Researcher: What kind of surface does this minibinder cover on its target, an archaeal protein-L-isoaspartate O-methyltransferase?

The target sequence is: MAYTKESLVKELIGMGIKDRKVLDAVGKTKRELFIPRGYMEEAYANYPLYIGHGQTISQPYTVAFMIELLELKKGLKVLEVGAGSGYNAAVMSTIVGKEGKITATEIIPELAETAAKNLEKASIKNVAVVEADGSRGYAKEAPYDRIIVTAAAPELKQEWIEQLKGTGILVFPLGEQHTGQAMIKIRKKGSELIGENHGSFMFVPLRTDKNK

The starting binder is: MKKIIYAPVEYDPDDPNKFTIKLPQFTEEELEELLDDEDEELEFVYTIEDKDGSTKKIVFDKDGKIIKTEYTK

Here is the predicted structure of the unmutated complex.
Amino acid sequence: MAYTKESLVKELIGMGIKDRKVLDAVGKTKRELFIPRGYMEEAYANYPLYIGHGQTISQPYTVAFMIELLELKKGLKVLEVGAGSGYNAAVMSTIVGKEGKITATEIIPELAETAAKNLEKASIKNVAVVEADGSRGYAKEAPYDRIIVTAAAPELKQEWIEQLKGTGILVFPLGEQHTGQAMIKIRKKGSELIGENHGSFMFVPLRTDKNK
Amino acid sequence: MKKIIYAPVEYDPDDPNKFTIKLPQFTEEELEELLDDEDEELEFVYTIEDKDGSTKKIVFDKDGKIIKTEYTK
């Protein structure tokens, strides 16, 4: 078969993904459970697939790259802004393990329902999908060790910084919809934000209550 | 009336993609020295330059809260 878990992991290694926890998590995650049935032969192809409502399941490389930037380890508490299909959360779930927890916000009700069903089918128990505007974070479960935003964000939101623990990491694509985004990693250190610009990416726009 | 301070983003000398934003932290005395009168609002503008020459500006208030992000080509 042209596209398998094994061929995808090999491709990610060739593209520079080095974190063994991330590679192992991608290799264990049944991506076919997070896509529409019509795309089953492409489940492990290294490109995005449509999932409805103007949204995509992100390219596996993009997923792996962002999760590598998060520096995940067992036991961490994670917020994902933009649950989408639930695939990113499923990959992260493997790394943070049963002692960790992932809250994944999704503003589109039908996608939130689908993501929750996908995660249930995958037997993943440490992810909570919540219908919410993630541009405001999710204060109920704050603070977080890690925050990841999986849609194009035109702004660095104050809520993401406030809800991040004092040594936490935020990864998000910063940019206007039509110009592409810079992948930004922010590490909190006291009164400083330590940023890294990891180059250009293209994401669907972050939806909010103001732009539904 | 807004008083705008253009603060430099500190770039790592060994990695131009790595930068530091020091959040505004002022004593009441320091704020009084920065503001000409009590009705002025203080904004801190940090500019991040991309490889293509475009810029992203992150704007903070006096309390270190993010107000907005702006783009310039």

Modeller: It covers several strands and the loops and helical segments beside them, a mixture of hydrophobic, polar and charged residues. All the structures and binding outcomes we discuss come from a prediction model, and none is measured. Each variant is compared with the template, the best design so far.

Researcher: Should Lys65Phe/Ile66Met be considered a downgrade from the starting template?

Modeller: Yes, a predicted downgrade. In one binder loop, a charge gives way to an aromatic ring and a branched side chain to a flexible one. Neither design has a reliable placement on the target, so contacts cannot explain the result.

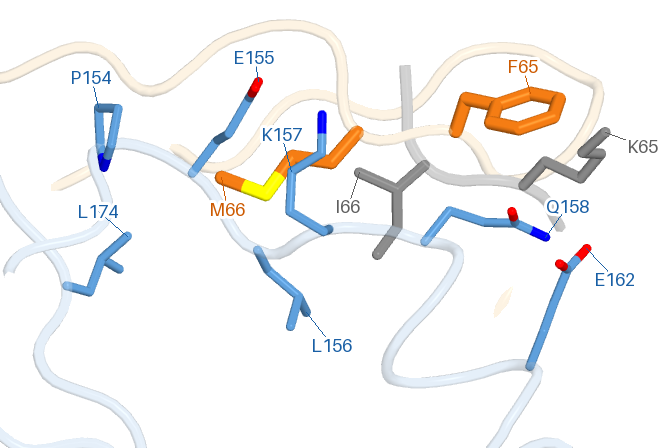
Lys65Phe/Ile66Met near target Leu156, Gln158 and Glu162, with old side chains gray, new ones orange and target residues blue. These views use one predicted model apiece and draw its polar contacts as dashes; only those that persist from model to model count as bonds in the text.

Researcher: Would Tyr71Gln/Lys73Tyr likely compromise the binder's hold?

Modeller: Unlikely; the modelled hold stays about the same. The binder's fifth strand loses a ring and its terminal loop gains one. Its position remains uncertain, and the template stays.

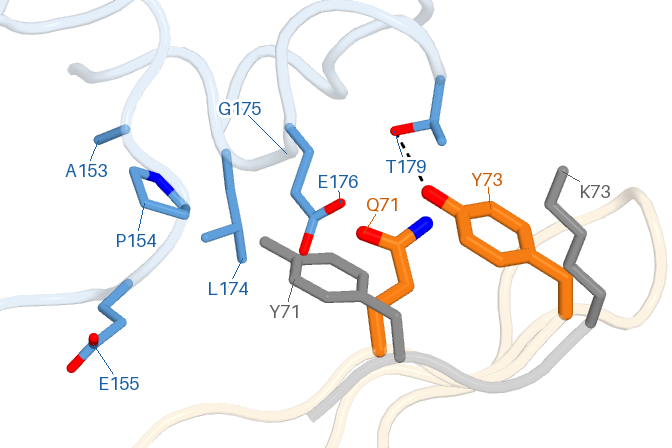
Tyr71Gln/Lys73Tyr near target Leu174, Gly175 and Thr179.

Researcher: Does Ile21Phe/Lys22Gln make the binder less effective?

Modeller: Yes, it is predicted to bind less well. The second strand gains bulk and loses a positive charge, but there is no dependable pose from which to read a cause.

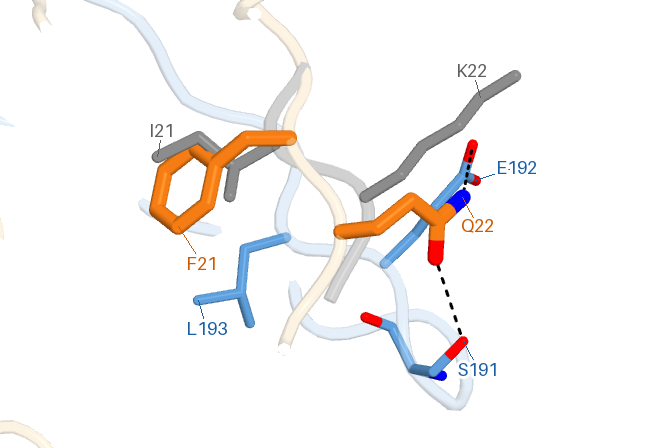
Ile21Phe/Lys22Gln near target Ser191, Glu192 and Leu193.

Researcher: Should we regard Leu23Asp/Tyr71Arg as a step down?

Modeller: Yes, a computed step down. Charges replace a hydrophobic loop residue and a fifth-strand aromatic. Losing nonpolar surface might matter, though the binder's placement is unresolved both before and after.

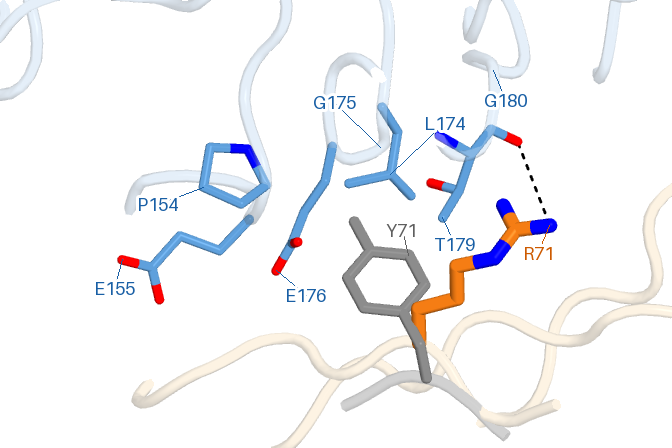
Tyr71Arg near target Glu155, Leu174 and Glu176.

Researcher: Would Phe19Gln/Ile67Tyr be expected to loosen the hold?

Modeller: Yes, the predicted hold weakens. The second strand trades a ring for a polar amide, and the fifth gains a larger side chain. With no settled pose, I cannot assign the loss to either.

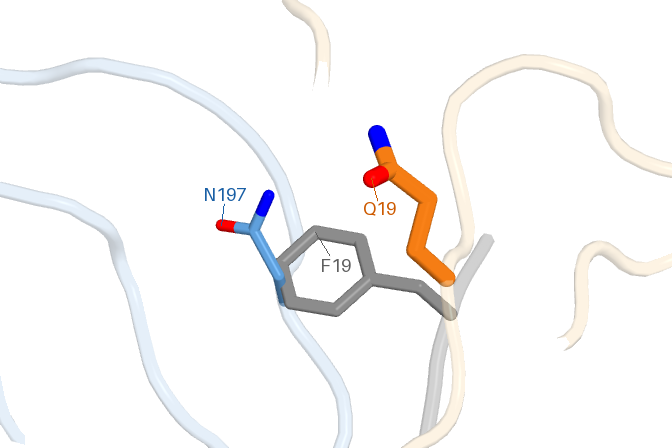
Phe19Gln near target Asn197, with the old binder laid onto the new pose.

Researcher: Does Thr20Ser/Ile21Trp render the binder less effective?

Modeller: Yes, less effective in the prediction. One second-strand residue loses a methyl group while its neighbour becomes much bulkier. The contacts are again too uncertain to interpret, and the starting design remains the template.

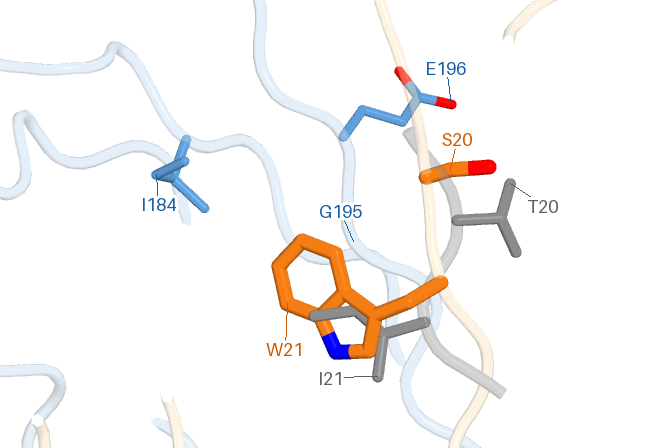
Thr20Ser/Ile21Trp near target Ile184, Gly195 and Glu196, with the old binder superimposed on the new pose.

Researcher: Is Leu23Ile/Asp50Phe a downgrade from the template?

Modeller: No, it is a large predicted upgrade and becomes the template. The binder now takes a well-defined position. Its loop residue Ile23 makes a backbone-to-backbone hydrogen bond with target Ser191 and rests against Ser191 and Leu193. Phe50, on its third strand, lies against target Ile184 and Asn197. A ring plausibly suits nonpolar Ile184 better than a carboxylate, which is costly to bury, but either mutation could contribute.

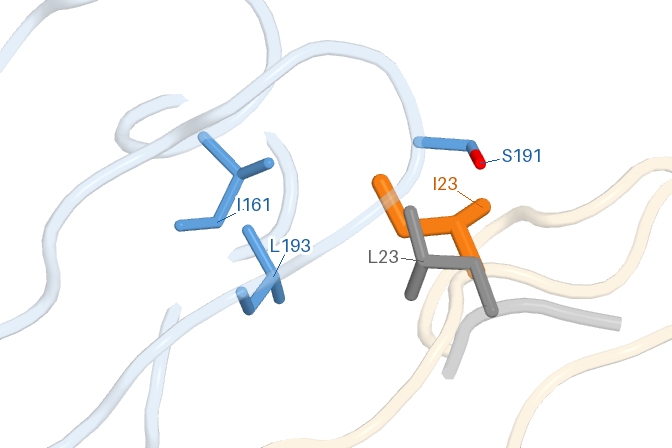
Leu23Ile near target Ile161, Ser191 and Leu193.

Researcher: Would Asn17Gln/Ile23Thr likely compromise the hold?

Modeller: Yes, severely, according to the prediction. In the template, these loop residues bond to the target's backbone at either end of the binder's second strand, Asn17 to target Asn197 and Ile23 to target Ser191. The variant has no reliable pose. Threonine's hydroxyl may suit target Leu193 poorly, although the longer glutamine could also be responsible.

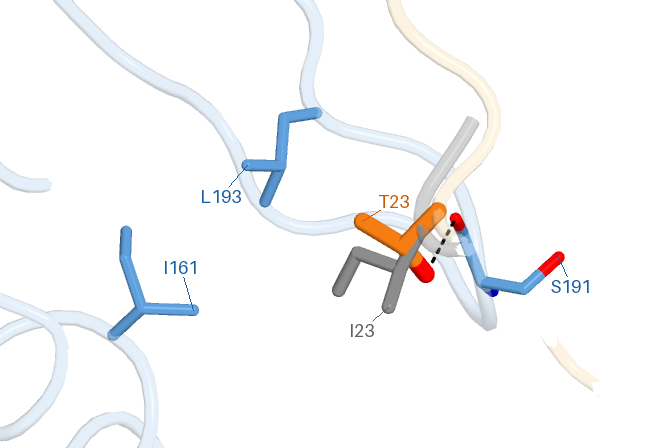
Ile23Thr near target Ile161, Ser191 and Leu193.

Researcher: Does Phe44Leu/Lys56Gly make the binder less effective?

Modeller: No, it is predicted to be far more effective, and both mutations carry forward. Binder position 44, on the third strand, has no persistent target contact with either side chain. On the fourth strand, glycine gives up the contact Lys56 makes with target Leu174. Meanwhile, binder Tyr71 settles against target Leu174 and Ala182, and binder Thr69 against target Leu156. Removing a charge from this hydrophobic patch may let it pack better, but Leu44 could also act through the binder's fold.

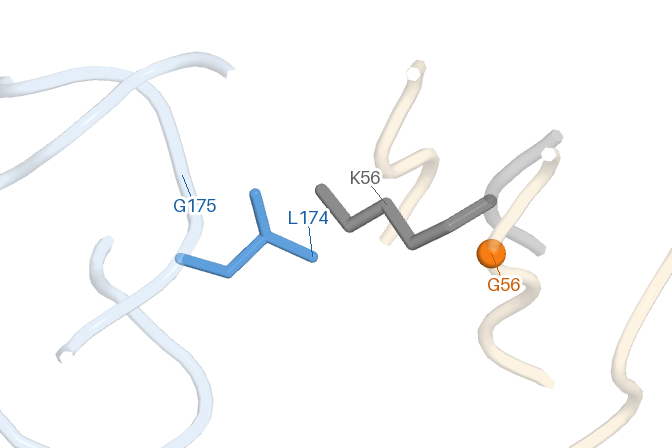
Lys56Gly near target Leu174 and Gly175.

Researcher: Should Tyr6Asn/Asn17Asp/Gly56Phe count as a downgrade?

Modeller: No, a computed upgrade, making it the new template. Binder Phe56 reaches target Leu156 and Leu174, where glycine makes no lasting contact. Asp17 keeps the backbone bond and packing with target Asn197, and position 6, on the first strand, has no consistent contact before or after. Binder Thr69 loses touch with target Glu155, and Tyr71 with target Ala182. A ring against leucines is reasonable chemistry, but nothing here isolates its effect.

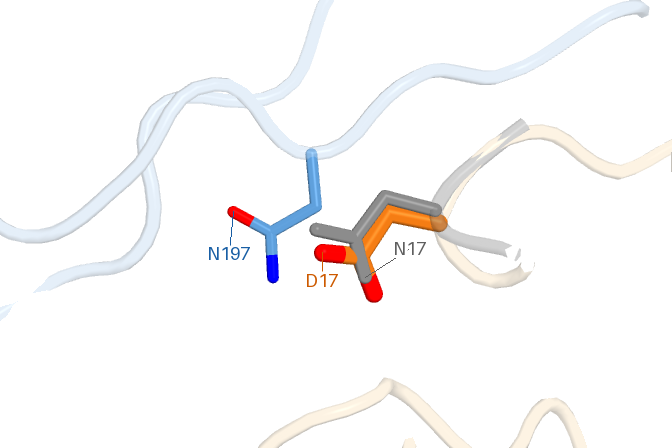
Asn17Asp beside target Asn197.

Researcher: Would Lys18Arg/Ile21Gln/Phe50Ile be likely to weaken the hold?

Modeller: Yes, the modelled hold is far weaker, and the binder's placement becomes uncertain. In the template, second-strand Lys18 forms a salt bridge with target Glu196, Ile21 pairs backbones with target Leu193 and leans on it, and Phe50 covers target Ile184 and Asn197. Arginine keeps the charge, so I suspect the polar Gln21 or the missing ring, though the effects cannot be separated.

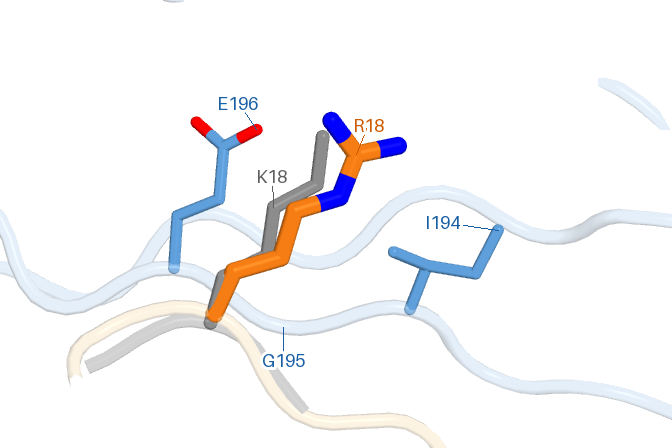
Lys18Arg near target Ile194, Gly195 and Glu196.

Researcher: Does Phe50Gln/Lys73Arg leave the binder less effective?

Modeller: Yes, its predicted binding is worse. Binder Gln50 hydrogen-bonds to target Asn197 and still lies against it, but the contact with target Ile184 goes. Arg73, like the lysine, touches target Thr179 and bonds to its backbone, and binder Thr69 regains target Glu155. The likeliest reading is that a new hydrogen bond does not repay the lost hydrophobic packing.

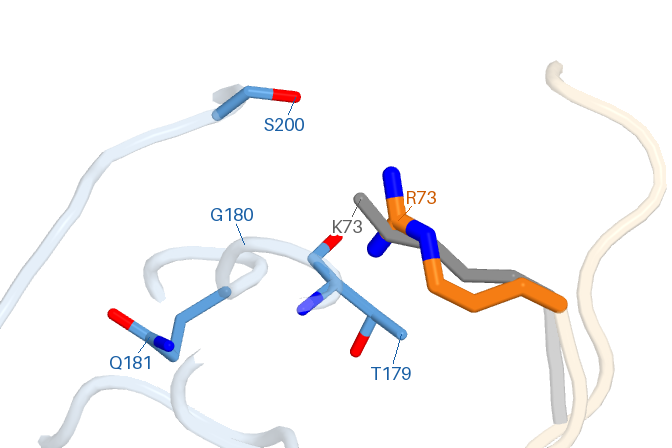
Lys73Arg near target Thr179, Gly180 and Gln181.

Researcher: Should Phe50Asp/Ile66Val/Thr69Gln be considered a step down?

Modeller: Yes, a large predicted step down. Asp50 hydrogen-bonds to target Asn197 but loses the ring's packing. The shorter Val66, in a loop, keeps its contacts with target Gln158 but no longer reaches Leu156. Fifth-strand Thr69 packs against target Leu156 and bonds to its backbone, whereas Gln69 only grazes Glu155. Binder Phe56 also shifts from target Leu156 to Ile184, and Lys18 loses its salt bridge to target Glu196. Uncovering Leu156 probably compounds the loss of Phe50.

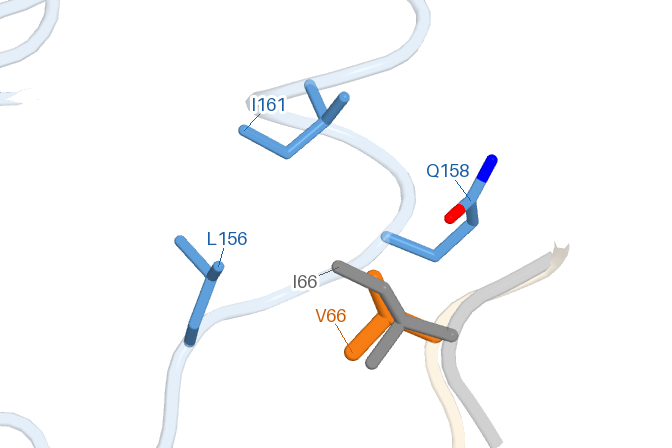
Ile66Val near target Leu156, Gln158 and Ile161.

Researcher: Would Ile21Val/Lys73Gln likely compromise the hold?

Modeller: Unlikely; the computed hold is about the same, so the template stays. Val21 preserves the backbone bond and packing with target Leu193. Gln73 keeps the contacts with target Thr179 and adds a hydrogen bond to it, while binder Gln25 now touches and bonds to target Ser191. Both replacements seem able to do the existing jobs, with no evident net gain from the added bonds.

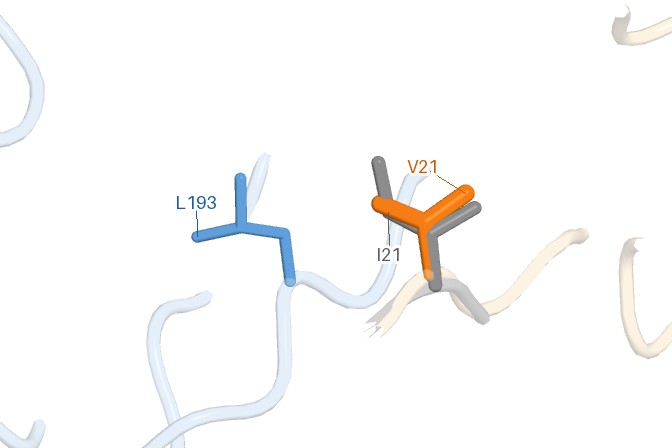
Ile21Val beside target Leu193.

Researcher: Does Glu29Asp/Phe56Ala render the binder less effective?

Modeller: No, it is predicted to be about equally effective, and the template is unchanged. Position 29, in the binder's helix, has no stable target contact either way. Ala56 loses target Leu156 and only brushes Leu174. Binder Thr69 moves its packing from target Leu156 to Glu155 and Leu174, and Tyr71 regains target Ala182. The ring at 56 therefore looks dispensable, perhaps because nearby residues adjust.

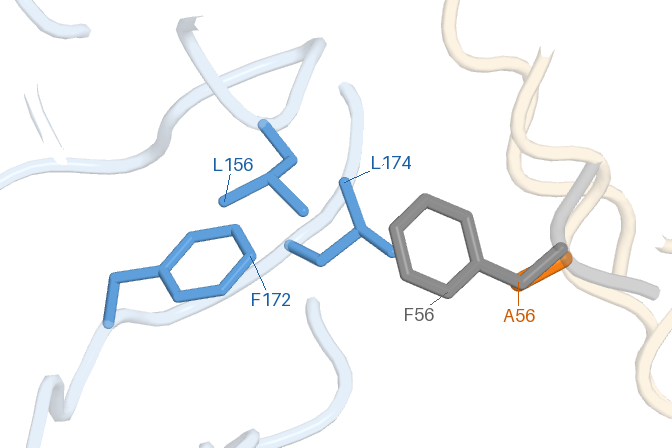
Phe56Ala near target Leu156, Phe172 and Leu174.

Researcher: Which design comes out best overall?

Modeller: The one carrying Tyr6Asn/Asn17Asp/Leu23Ile/Phe44Leu/Asp50Phe/Lys56Phe. It is predicted to bind far better than the start, with a confidently modelled interface, though whether it really binds is unknown.

Its sequence is: MKKIINAPVEYDPDDPDKFTIKIPQFTEEELEELLDDEDEELELVYTIEFKDGSTFKIVFDKDGKIIKTEYTK

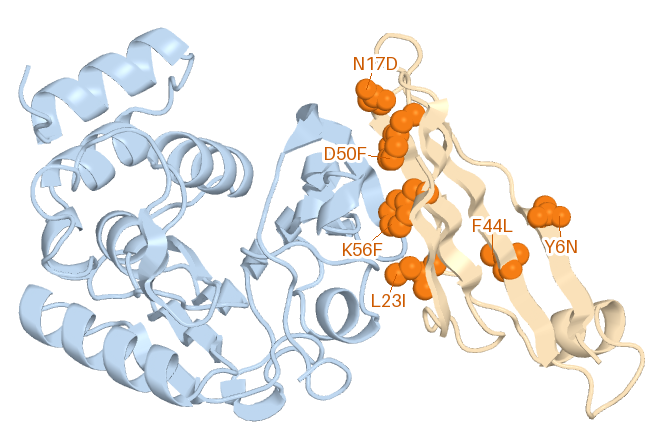
The whole final complex, with the target pale blue, the binder pale orange and side chains that differ from the start as orange spheres.

Researcher: So what does this target want from a binder?

Modeller: The predictions favor backbone pairing along a target strand, with binder Asp17, Phe19, Ile21 and Ile23 bonding to target Asn197, Gly195, Leu193 and Ser191, respectively. Side-chain preferences are inferences, since the mutations come in groups. Beside target Leu193, branched hydrophobic residues fare best: isoleucine or valine at binder position 21 and isoleucine at 23. At binder position 50, the favored residue is phenylalanine, spanning target Ile184 and Asn197.

They also favor covering target Leu156 and Leu174 with uncharged side chains: binder Ile66, Thr69 and Tyr71, with either phenylalanine or alanine at 56. Around that packing, binder Lys18 and Lys65 form salt bridges with target Glu196 and Glu162, and lysine or glutamine at binder position 73 bonds to target Thr179.

The binder changes to avoid are those seen in poorer predictions: aspartate, glutamine or isoleucine at 50, polar residues at 21 or 23, possibly large rings at 21 or lysine at 56, and combinations that uncover target Leu156. On this surface, the predictions favor keeping hydrophobic packing over trading it for a side-chain hydrogen bond.